# Varying a nanobody against a phage head-tail joining protein

The starting design is a 121-residue nanobody modelled on the head-tail joining protein of an unclassified Caudoviricetes phage. All structures and outcomes here come from computation, and none has been tested experimentally.

Target sequence: MGFKSLIAKQVQSAMKTLGTDADGLATKQTYVSTNEDAGVYDPVSRTVTNTSTTYPDIPMALVRFKIDDMDDQVRPKTDRRAMIAALDLAVTPTPQDSIILGNGDIYTVVRLLSDPSDGLYILHVRYSDKVEAI

Starting nanobody: QVQLQESGGGLVQAGGSLRLSCTYSGQTFPIYWMGWFRQAPGKERETVATIMMESDSIQYADAVKGRFTISRDNAKDTVYLEMNSLKPEDTAVYYCASISQSPSGGPKRNWGQGTQVTVSS

Backbone model:
Amino acid sequence: MGFKSLIAKQVQSAMKTLGTDADGLATKQTYVSTNEDAGVYDPVSRTVTNTSTTYPDIPMALVRFKIDDMDDQVRPKTDRRAMIAALDLAVTPTPQDSIILGNGDIYTVVRLLSDPSDGLYILHVRYSDKVEAI
Amino acid sequence: QVQLQESGGGLVQAGGSLRLSCTYSGQTFPIYWMGWFRQAPGKERETVATIMMESDSIQYADAVKGRFTISRDNAKDTVYLEMNSLKPEDTAVYYCASISQSPSGGPKRNWGQGTQVTVSS
Repeated sequence: MGFKSLIAKQVQSAMKTLGTDADGLATKQTYVSTNEDAGVYDPVSRTVTNTSTTYPDIPMALVRFKIDDMDDQVRPKTDRRAMIAALDLAVTPTPQDSIILGNGDIYTVVRLLSDPSDGLYILHVRYSDKVEAI
Repeated sequence: QVQLQESGGGLVQAGGSLRLSCTYSGQTFPIYWMGWFRQAPGKERETVATIMMESDSIQYADAVKGRFTISRDNAKDTVYLEMNSLKPEDTAVYYCASISQSPSGGPKRNWGQGTQVTVSS
């Protein structure tokens, strides 16, 4: 096991520990990868319909940005850092991917904050609320 | 677009049981997630129970663990909430919600109209 593989295994193990039960900083969430290259044009509606792939039960932690870590792209009330061990996610995260929390909250990936080769994805995510009034 | 219809609400005495049903229809894209929410007067809507449709992973709010059970019947396109040992604090409008793929590929949440549950002392 190479040095990067050992680090990736230790990150994965730490994320599984944090990804237990809803009382912790990390829970298991659904990652939704949007496949823009598989988009299908519908000439009747004149729209392109994209497809997506779901990756369920992904251990991840969502934490607030600290003031010292903010830049002008961060919206503190709606934005979080999502941390995912690279070994736990079989797709490279890209902007416009989504995360569905176990409680039904939806976040959209804005950008990747970390080097993916470090065994950990750190994502800038933004709460996406499409609640229709009843 | 996904359409949700709740049923099974009503008036019940404390300690009693009800089963809510949520029938979904009109889906043109996969449904990722279904959930039950409730809203008491003057309070924020809160999550009660959820199920991730691909994995059958289930979560419950702490206040209902051990008393409520979420389940589904794919043949009937229906998700259930079995509520046992009901308490007056369970009184609320209960809503079904879904999260499905949208045309853009990202998830979209849809809500039902809600069903009233009233638990008397």

Numbering is sequential along each chain, not by an antibody scheme.

The nanobody's CDR3 hydrogen-bonds to the target strand carrying Asn50 and Ser52, while its Ile99 and Pro107 lie against target Ile100 and Ile106. Binder Arg109 forms a salt bridge with target Asp129. CDR1, CDR2 and framework Thr47 meet the target's turn at Gly102 to Gly104, and CDR2 also reaches target Asp57.

Each trial alters the template, the best design so far, and is compared with it. All changes are in the nanobody.

## Trial 1: I99D+P107F

I99D+P107F is predicted to bind far worse. In the template, both CDR3 positions pack against target Ile100 and Ile106. Aspartate would put a charge on this nonpolar patch, and phenylalanine needs more room than proline. The variant has no reliable pose, so these explanations are inferences.

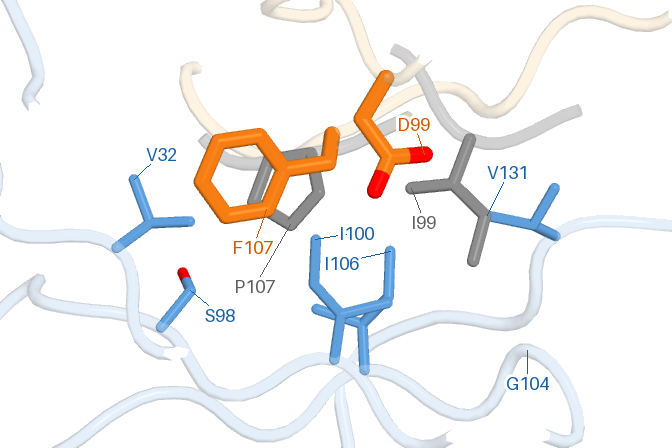
Close-up of I99D+P107F by target Ile100 and Ile106, with old side chains gray, new ones orange and target residues blue. Each close-up shows one of several predicted models, with close polar atoms joined by dashes; the text follows the consensus of the predictions, so the two can differ.

## Trial 2: I99W+P107A

A large reduction in affinity is expected from I99W+P107A, again without a dependable pose. Both replacements are nonpolar, suggesting that the target's isoleucine patch also requires the proper shape: tryptophan may crowd it, and alanine covers less than proline.

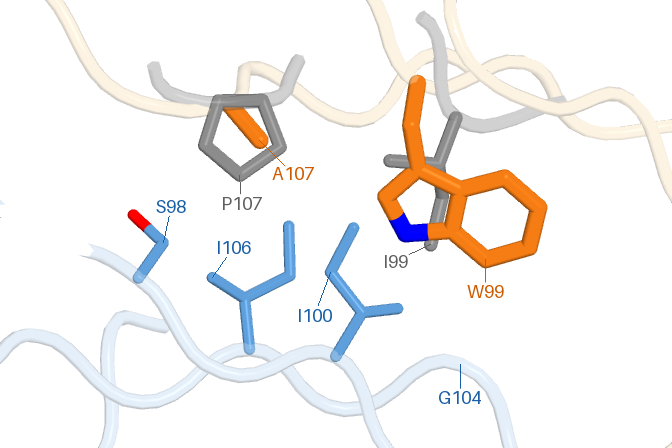
I99W+P107A beside target Ser98, Ile100, Gly104 and Ile106.

## Trial 3: W33M+G106R

W33M+G106R is expected to enhance affinity and becomes the template. In CDR1, Trp33 packed on target Ile100, Asn103 and Gly104 and hydrogen-bonded to the Gly102 backbone. Met33 gives up that bond and rests on the two glycines, where a flexible side chain may fit more easily. Arg106 in CDR3 only grazes target Thr34, Gln96 and Ser98.

Elsewhere, binder Gln59 gains a hydrogen bond to target Asn103, while binder Ser57 and Gln101 lose bonds to target Asp57 and Asn50. Neither change can be credited alone.

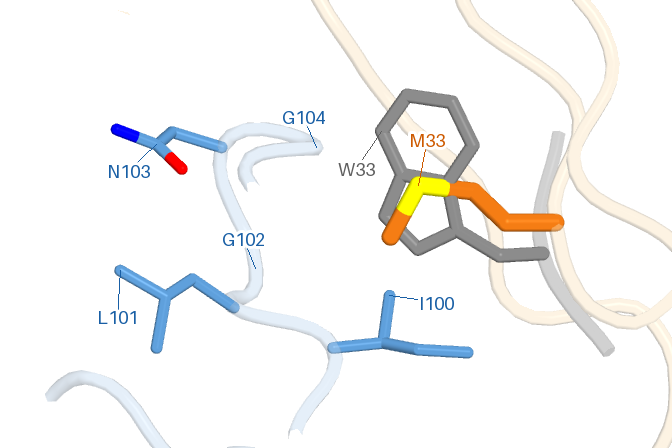
W33M beside target residues Ile100 to Gly104.

## Trial 4: Q59Y+P103E+G105N+R109Y

The Q59Y+P103E+G105N+R109Y variant is predicted to bind much worse and cannot be placed with confidence. In the template, Gln59 bonds to target Asn103, and the backbones of Pro103 and Gly105 bond to target Asn50 and Thr34. Arg109 pairs with target Asp129, a salt bridge that tyrosine cannot make. Any of these changes could contribute.

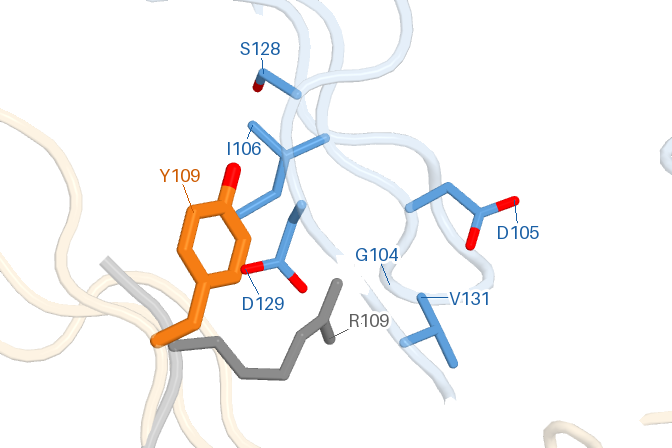
R109Y, laid onto the template's pose, near target Gly104, Ile106 and Asp129.

## Trial 5: F29Q+T50I+S55N+R109T

F29Q+T50I+S55N+R109T is expected to reduce affinity sharply. Gln29 retains little of the phenylalanine's packing on target Thr49, and Asn55 stays peripheral. Ile50 touches target Asn103 but lacks the hydroxyl to bond with the Gly102 backbone. Thr109 meets target Lys130 and loses arginine's links to Gly104 and Asp129. Binder Met33 also leaves the target's turn, so weakened anchoring there is a plausible cause.

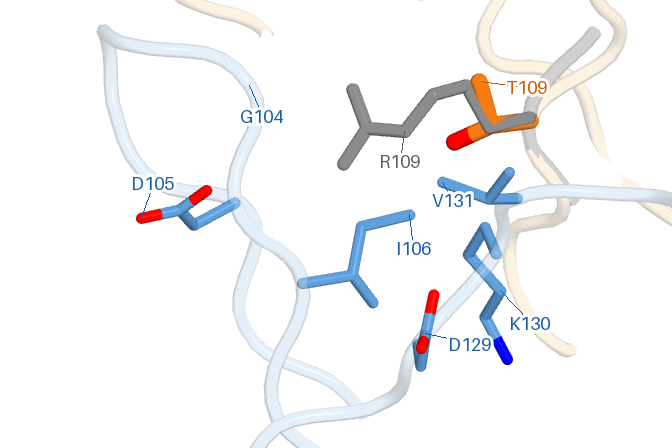
R109T near target Gly104, Asp129 and Lys130.

## Trial 6: Y32W+I99W+G105E+R109L

With Y32W+I99W+G105E+R109L, the nanobody is predicted to bind far worse, and no trustworthy pose emerges. Tyr32 and Ile99 both lay against target Ile100, where two tryptophans may not fit. Glutamate could disturb the loop's bond to target Thr34, and leucine cannot pair with target Asp129.

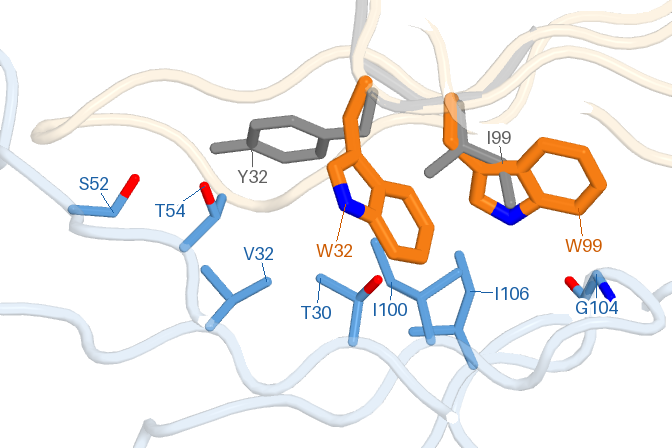
Y32W+I99W, laid onto the template's pose, near target Thr54, Ile100 and Ile106.

## Trial 7: E54L+Q59T+I99V+P107F

Affinity is expected to fall greatly with E54L+Q59T+I99V+P107F. Val99 and Phe107 still reach the target's isoleucines, but the pose shifts. Leu54 packs on target Thr54 where glutamate made a hydrogen bond, and the shorter Thr59 loses hold of the target's turn. Binder Thr47 also loses its bond to target Asn103. Retaining nonpolar contacts evidently does not ensure the same fit.

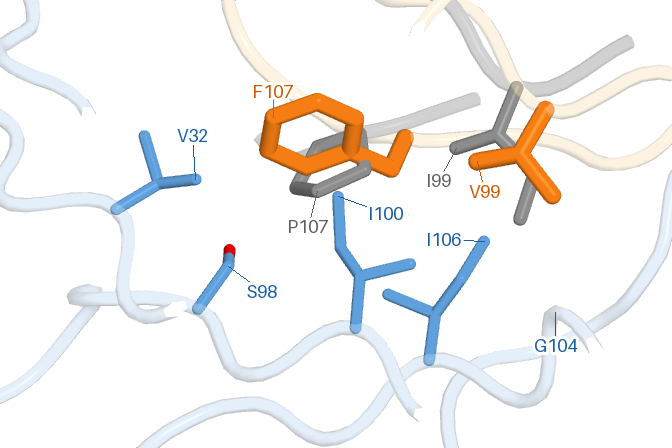
I99V+P107F against target Val32, Ile100 and Ile106.

## Trial 8: M52T+P103F

M52T+P103F is predicted to bind about as well as the template, which is retained. Thr52 in CDR2 loses most of methionine's contact with target Thr30. Phe103 keeps the backbone bond to target Asn50 and adds packing on target Thr47. Gains and losses may cancel, and this backbone bond clearly does not require proline.

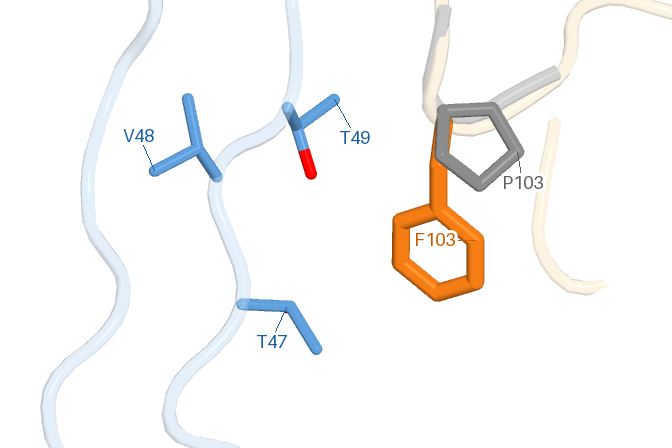
P103F alongside target Thr47, Val48 and Thr49.

## Trial 9: E54F+G105D

E54F+G105D is expected to reduce affinity substantially. Phe54 trades a hydrogen bond to target Thr54 for packing. Asp105 presses on target Thr34 and Asn50 in place of glycine's backbone bond to Thr34, and binder residues 103 and 104 lose their bonds to target Asn50. The added side chain may push CDR3 off the strand.

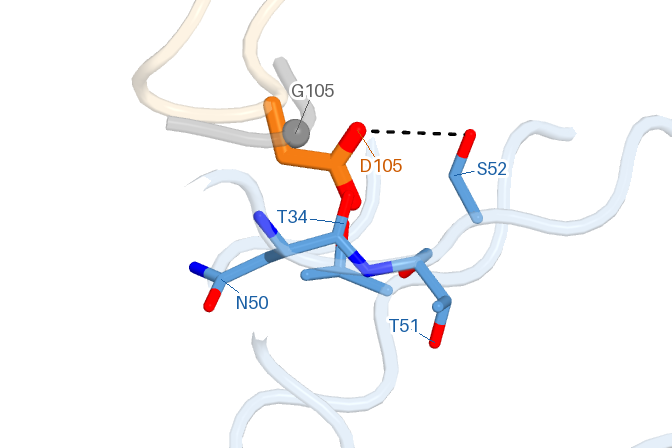
G105D near target Thr34, Asn50 and Ser52.

## Trial 10: S57L+Q59E+P103N+G105P

S57L+Q59E+P103N+G105P is predicted to bind worse. Leu57, like serine, scarcely meets target Asp57, and Glu59 loses glutamine's bond to target Asn103. Pro105 keeps the bond to target Thr34, but Asn103 and Ser104 of the binder no longer bond to target Asn50. Again, replacing Gly105 accompanies a looser hold on this strand.

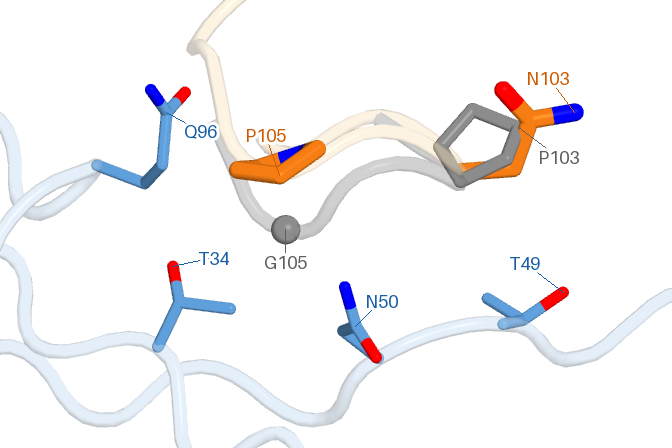
P103N+G105P near target Thr34, Asn50 and Gln96.

## Trial 11: M52T+I99P

Much worse binding is predicted for M52T+I99P. Thr52 no longer reaches target Thr30, and Pro99 keeps target Ile100 but loses Gly104 and Ile106. Because M52T was tolerated alongside P103F, the likelier cause is proline, which covers less of the patch and constrains the backbone.

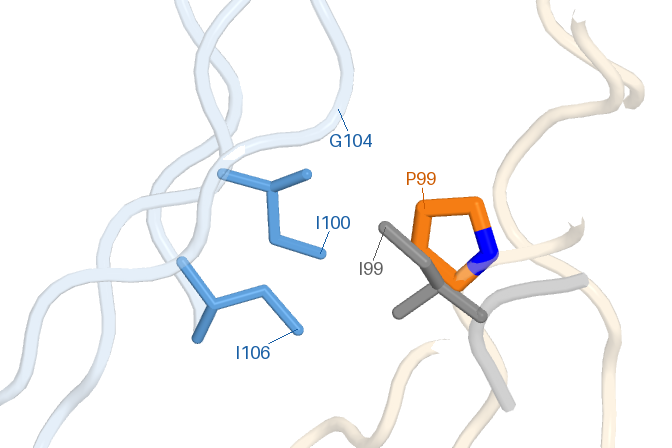
I99P by target Ile100, Gly104 and Ile106.

## Trial 12: S57L+I99L

S57L+I99L is expected to reduce affinity greatly. Leu57 remains marginal at target Asp57. Leu99 keeps target Gly104 and Ile106 but loses Ile100. Leucine matches isoleucine in size but branches farther from the backbone, so shape may matter here, although S57L could share responsibility.

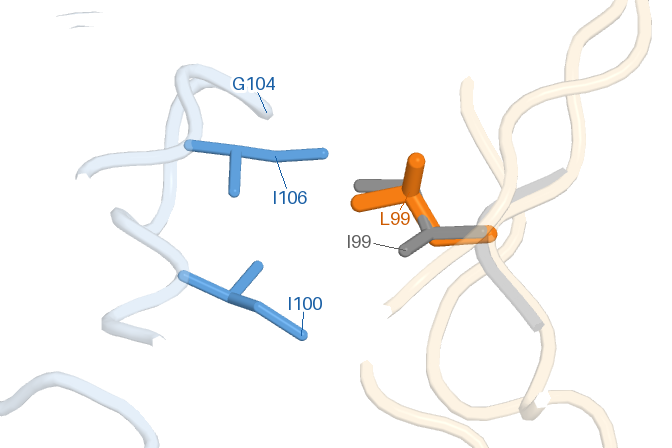
I99L by target Ile100, Gly104 and Ile106.

## Trial 13: S57H+P107L

The S57H+P107L variant is predicted to bind far worse, with no reliable pose. Ser57 contributed little contact, whereas Pro107 sat on target Ser98, Ile100 and Ile106. Losing the compact ring, which also stiffens CDR3, is the more plausible explanation.

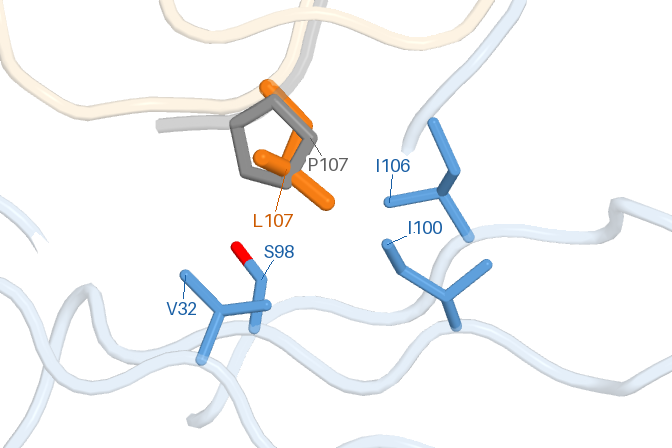
P107L near target Ser98, Ile100 and Ile106.

## Trial 14: M33L+M52F+D56G+R106G

M33L+M52F+D56G+R106G is expected to leave affinity essentially unchanged, and the template stays. Leu33 touches the target's turn more lightly than methionine, while Phe52 extends its contact from target Thr30 to Ile100, Leu101 and Gly102, perhaps compensating. Position 56 makes no lasting contact with either residue, and position 106 only skims the target.

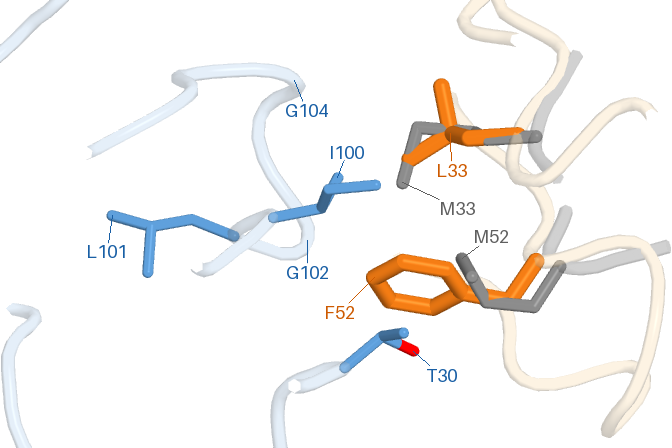
M33L+M52F near target Thr30, Ile100 and Gly102.

## Trial 15: Y32F+S55T+S57R+P103R

Y32F+S55T+S57R+P103R is predicted to bind better and is carried forward as the template. Phe32 loses tyrosine's bond to target Ser52 but keeps its packing on Thr54 and Ile100. Thr55 rests on target Pro56. Arg57 reaches farther than serine, packing on target Lys28 and forming a salt bridge with target Asp57.

Arg103 preserves the backbone bond to target Asn50 and adds hydrogen bonds to target Thr47 and Thr49, whose hydroxyls suit its guanidinium group. The arginines plausibly drive the gain, but neither is tested alone.

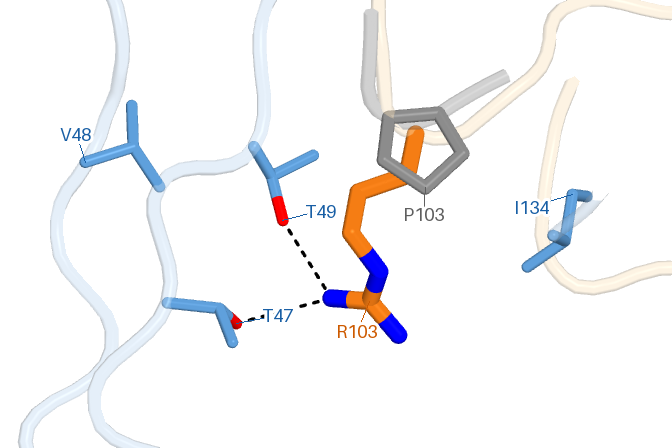
P103R alongside target Thr47, Val48 and Thr49.

## Trial 16: T50V+P107L

A large loss of affinity is expected with T50V+P107L, which yields no dependable pose. Valine resembles threonine in shape but lacks the hydroxyl for bonding to target Gly102. Leucine again displaces the proline that packed on target Val32, Ser98, Ile100 and Ile106. Either change could be responsible.

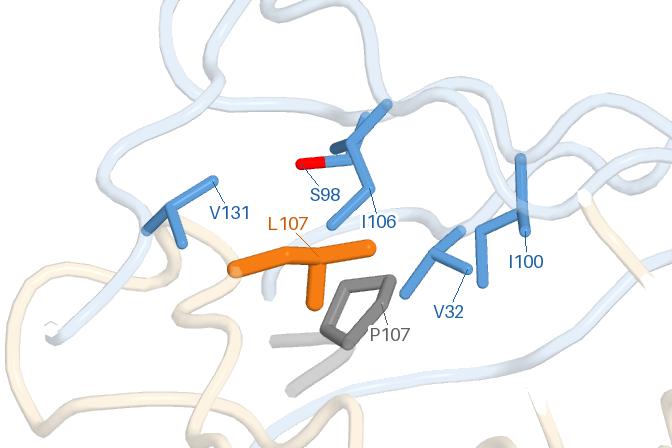
P107L near target Val32, Ile100 and Ile106.

## The resulting design

The best design comes from trial 15 and carries Y32F+W33M+S55T+S57R+P103R+G106R. It is predicted to bind far better than the start, with a confidently modelled interface in which binder Arg106 also hydrogen-bonds to target Gln96.

Final nanobody: QVQLQESGGGLVQAGGSLRLSCTYSGQTFPIFMMGWFRQAPGKERETVATIMMETDRIQYADAVKGRFTISRDNAKDTVYLEMNSLKPEDTAVYYCASISQSRSGRPKRNWGQGTQVTVSS

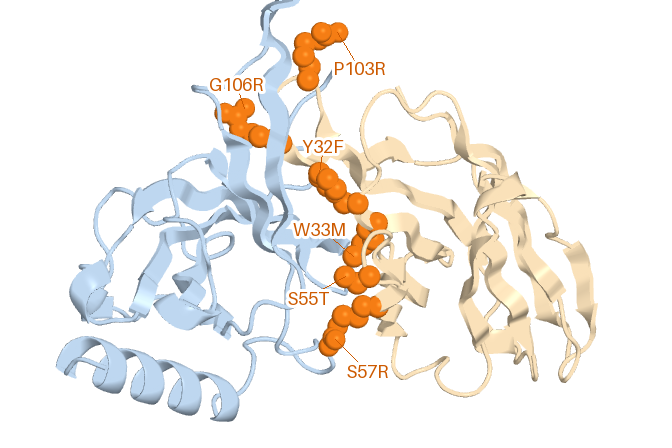
The final complex, with the target pale blue, the nanobody pale orange and side chains that differ from the start as orange spheres.

## What this target wants from a binder

The predictions favor closely fitted nonpolar side chains on target Ile100 and Ile106: binder Ile99 and Pro107, with Phe32 alongside. Every variant replacing Ile99 or Pro107 is predicted to bind far worse, though each carries other changes.

Along the target strand from Thr47 to Ser52, they favor CDR3 backbone hydrogen bonds, glycine at binder position 105, and a long hydrogen-bond donor such as arginine at 103. At the target's Gly102 to Gly104 turn, they favor flexible Met33 and the hydroxyl of Thr50. Arginines at binder positions 57 and 109 suit target Asp57 and Asp129, and Glu54 suits target Thr54 as a hydrogen-bond acceptor.

Binder positions 52, 56 and 106 appear more forgiving. The predictions argue against reshaping positions 99 and 107, adding a side chain at 105, or removing the polar groups at 50, 54 and 109.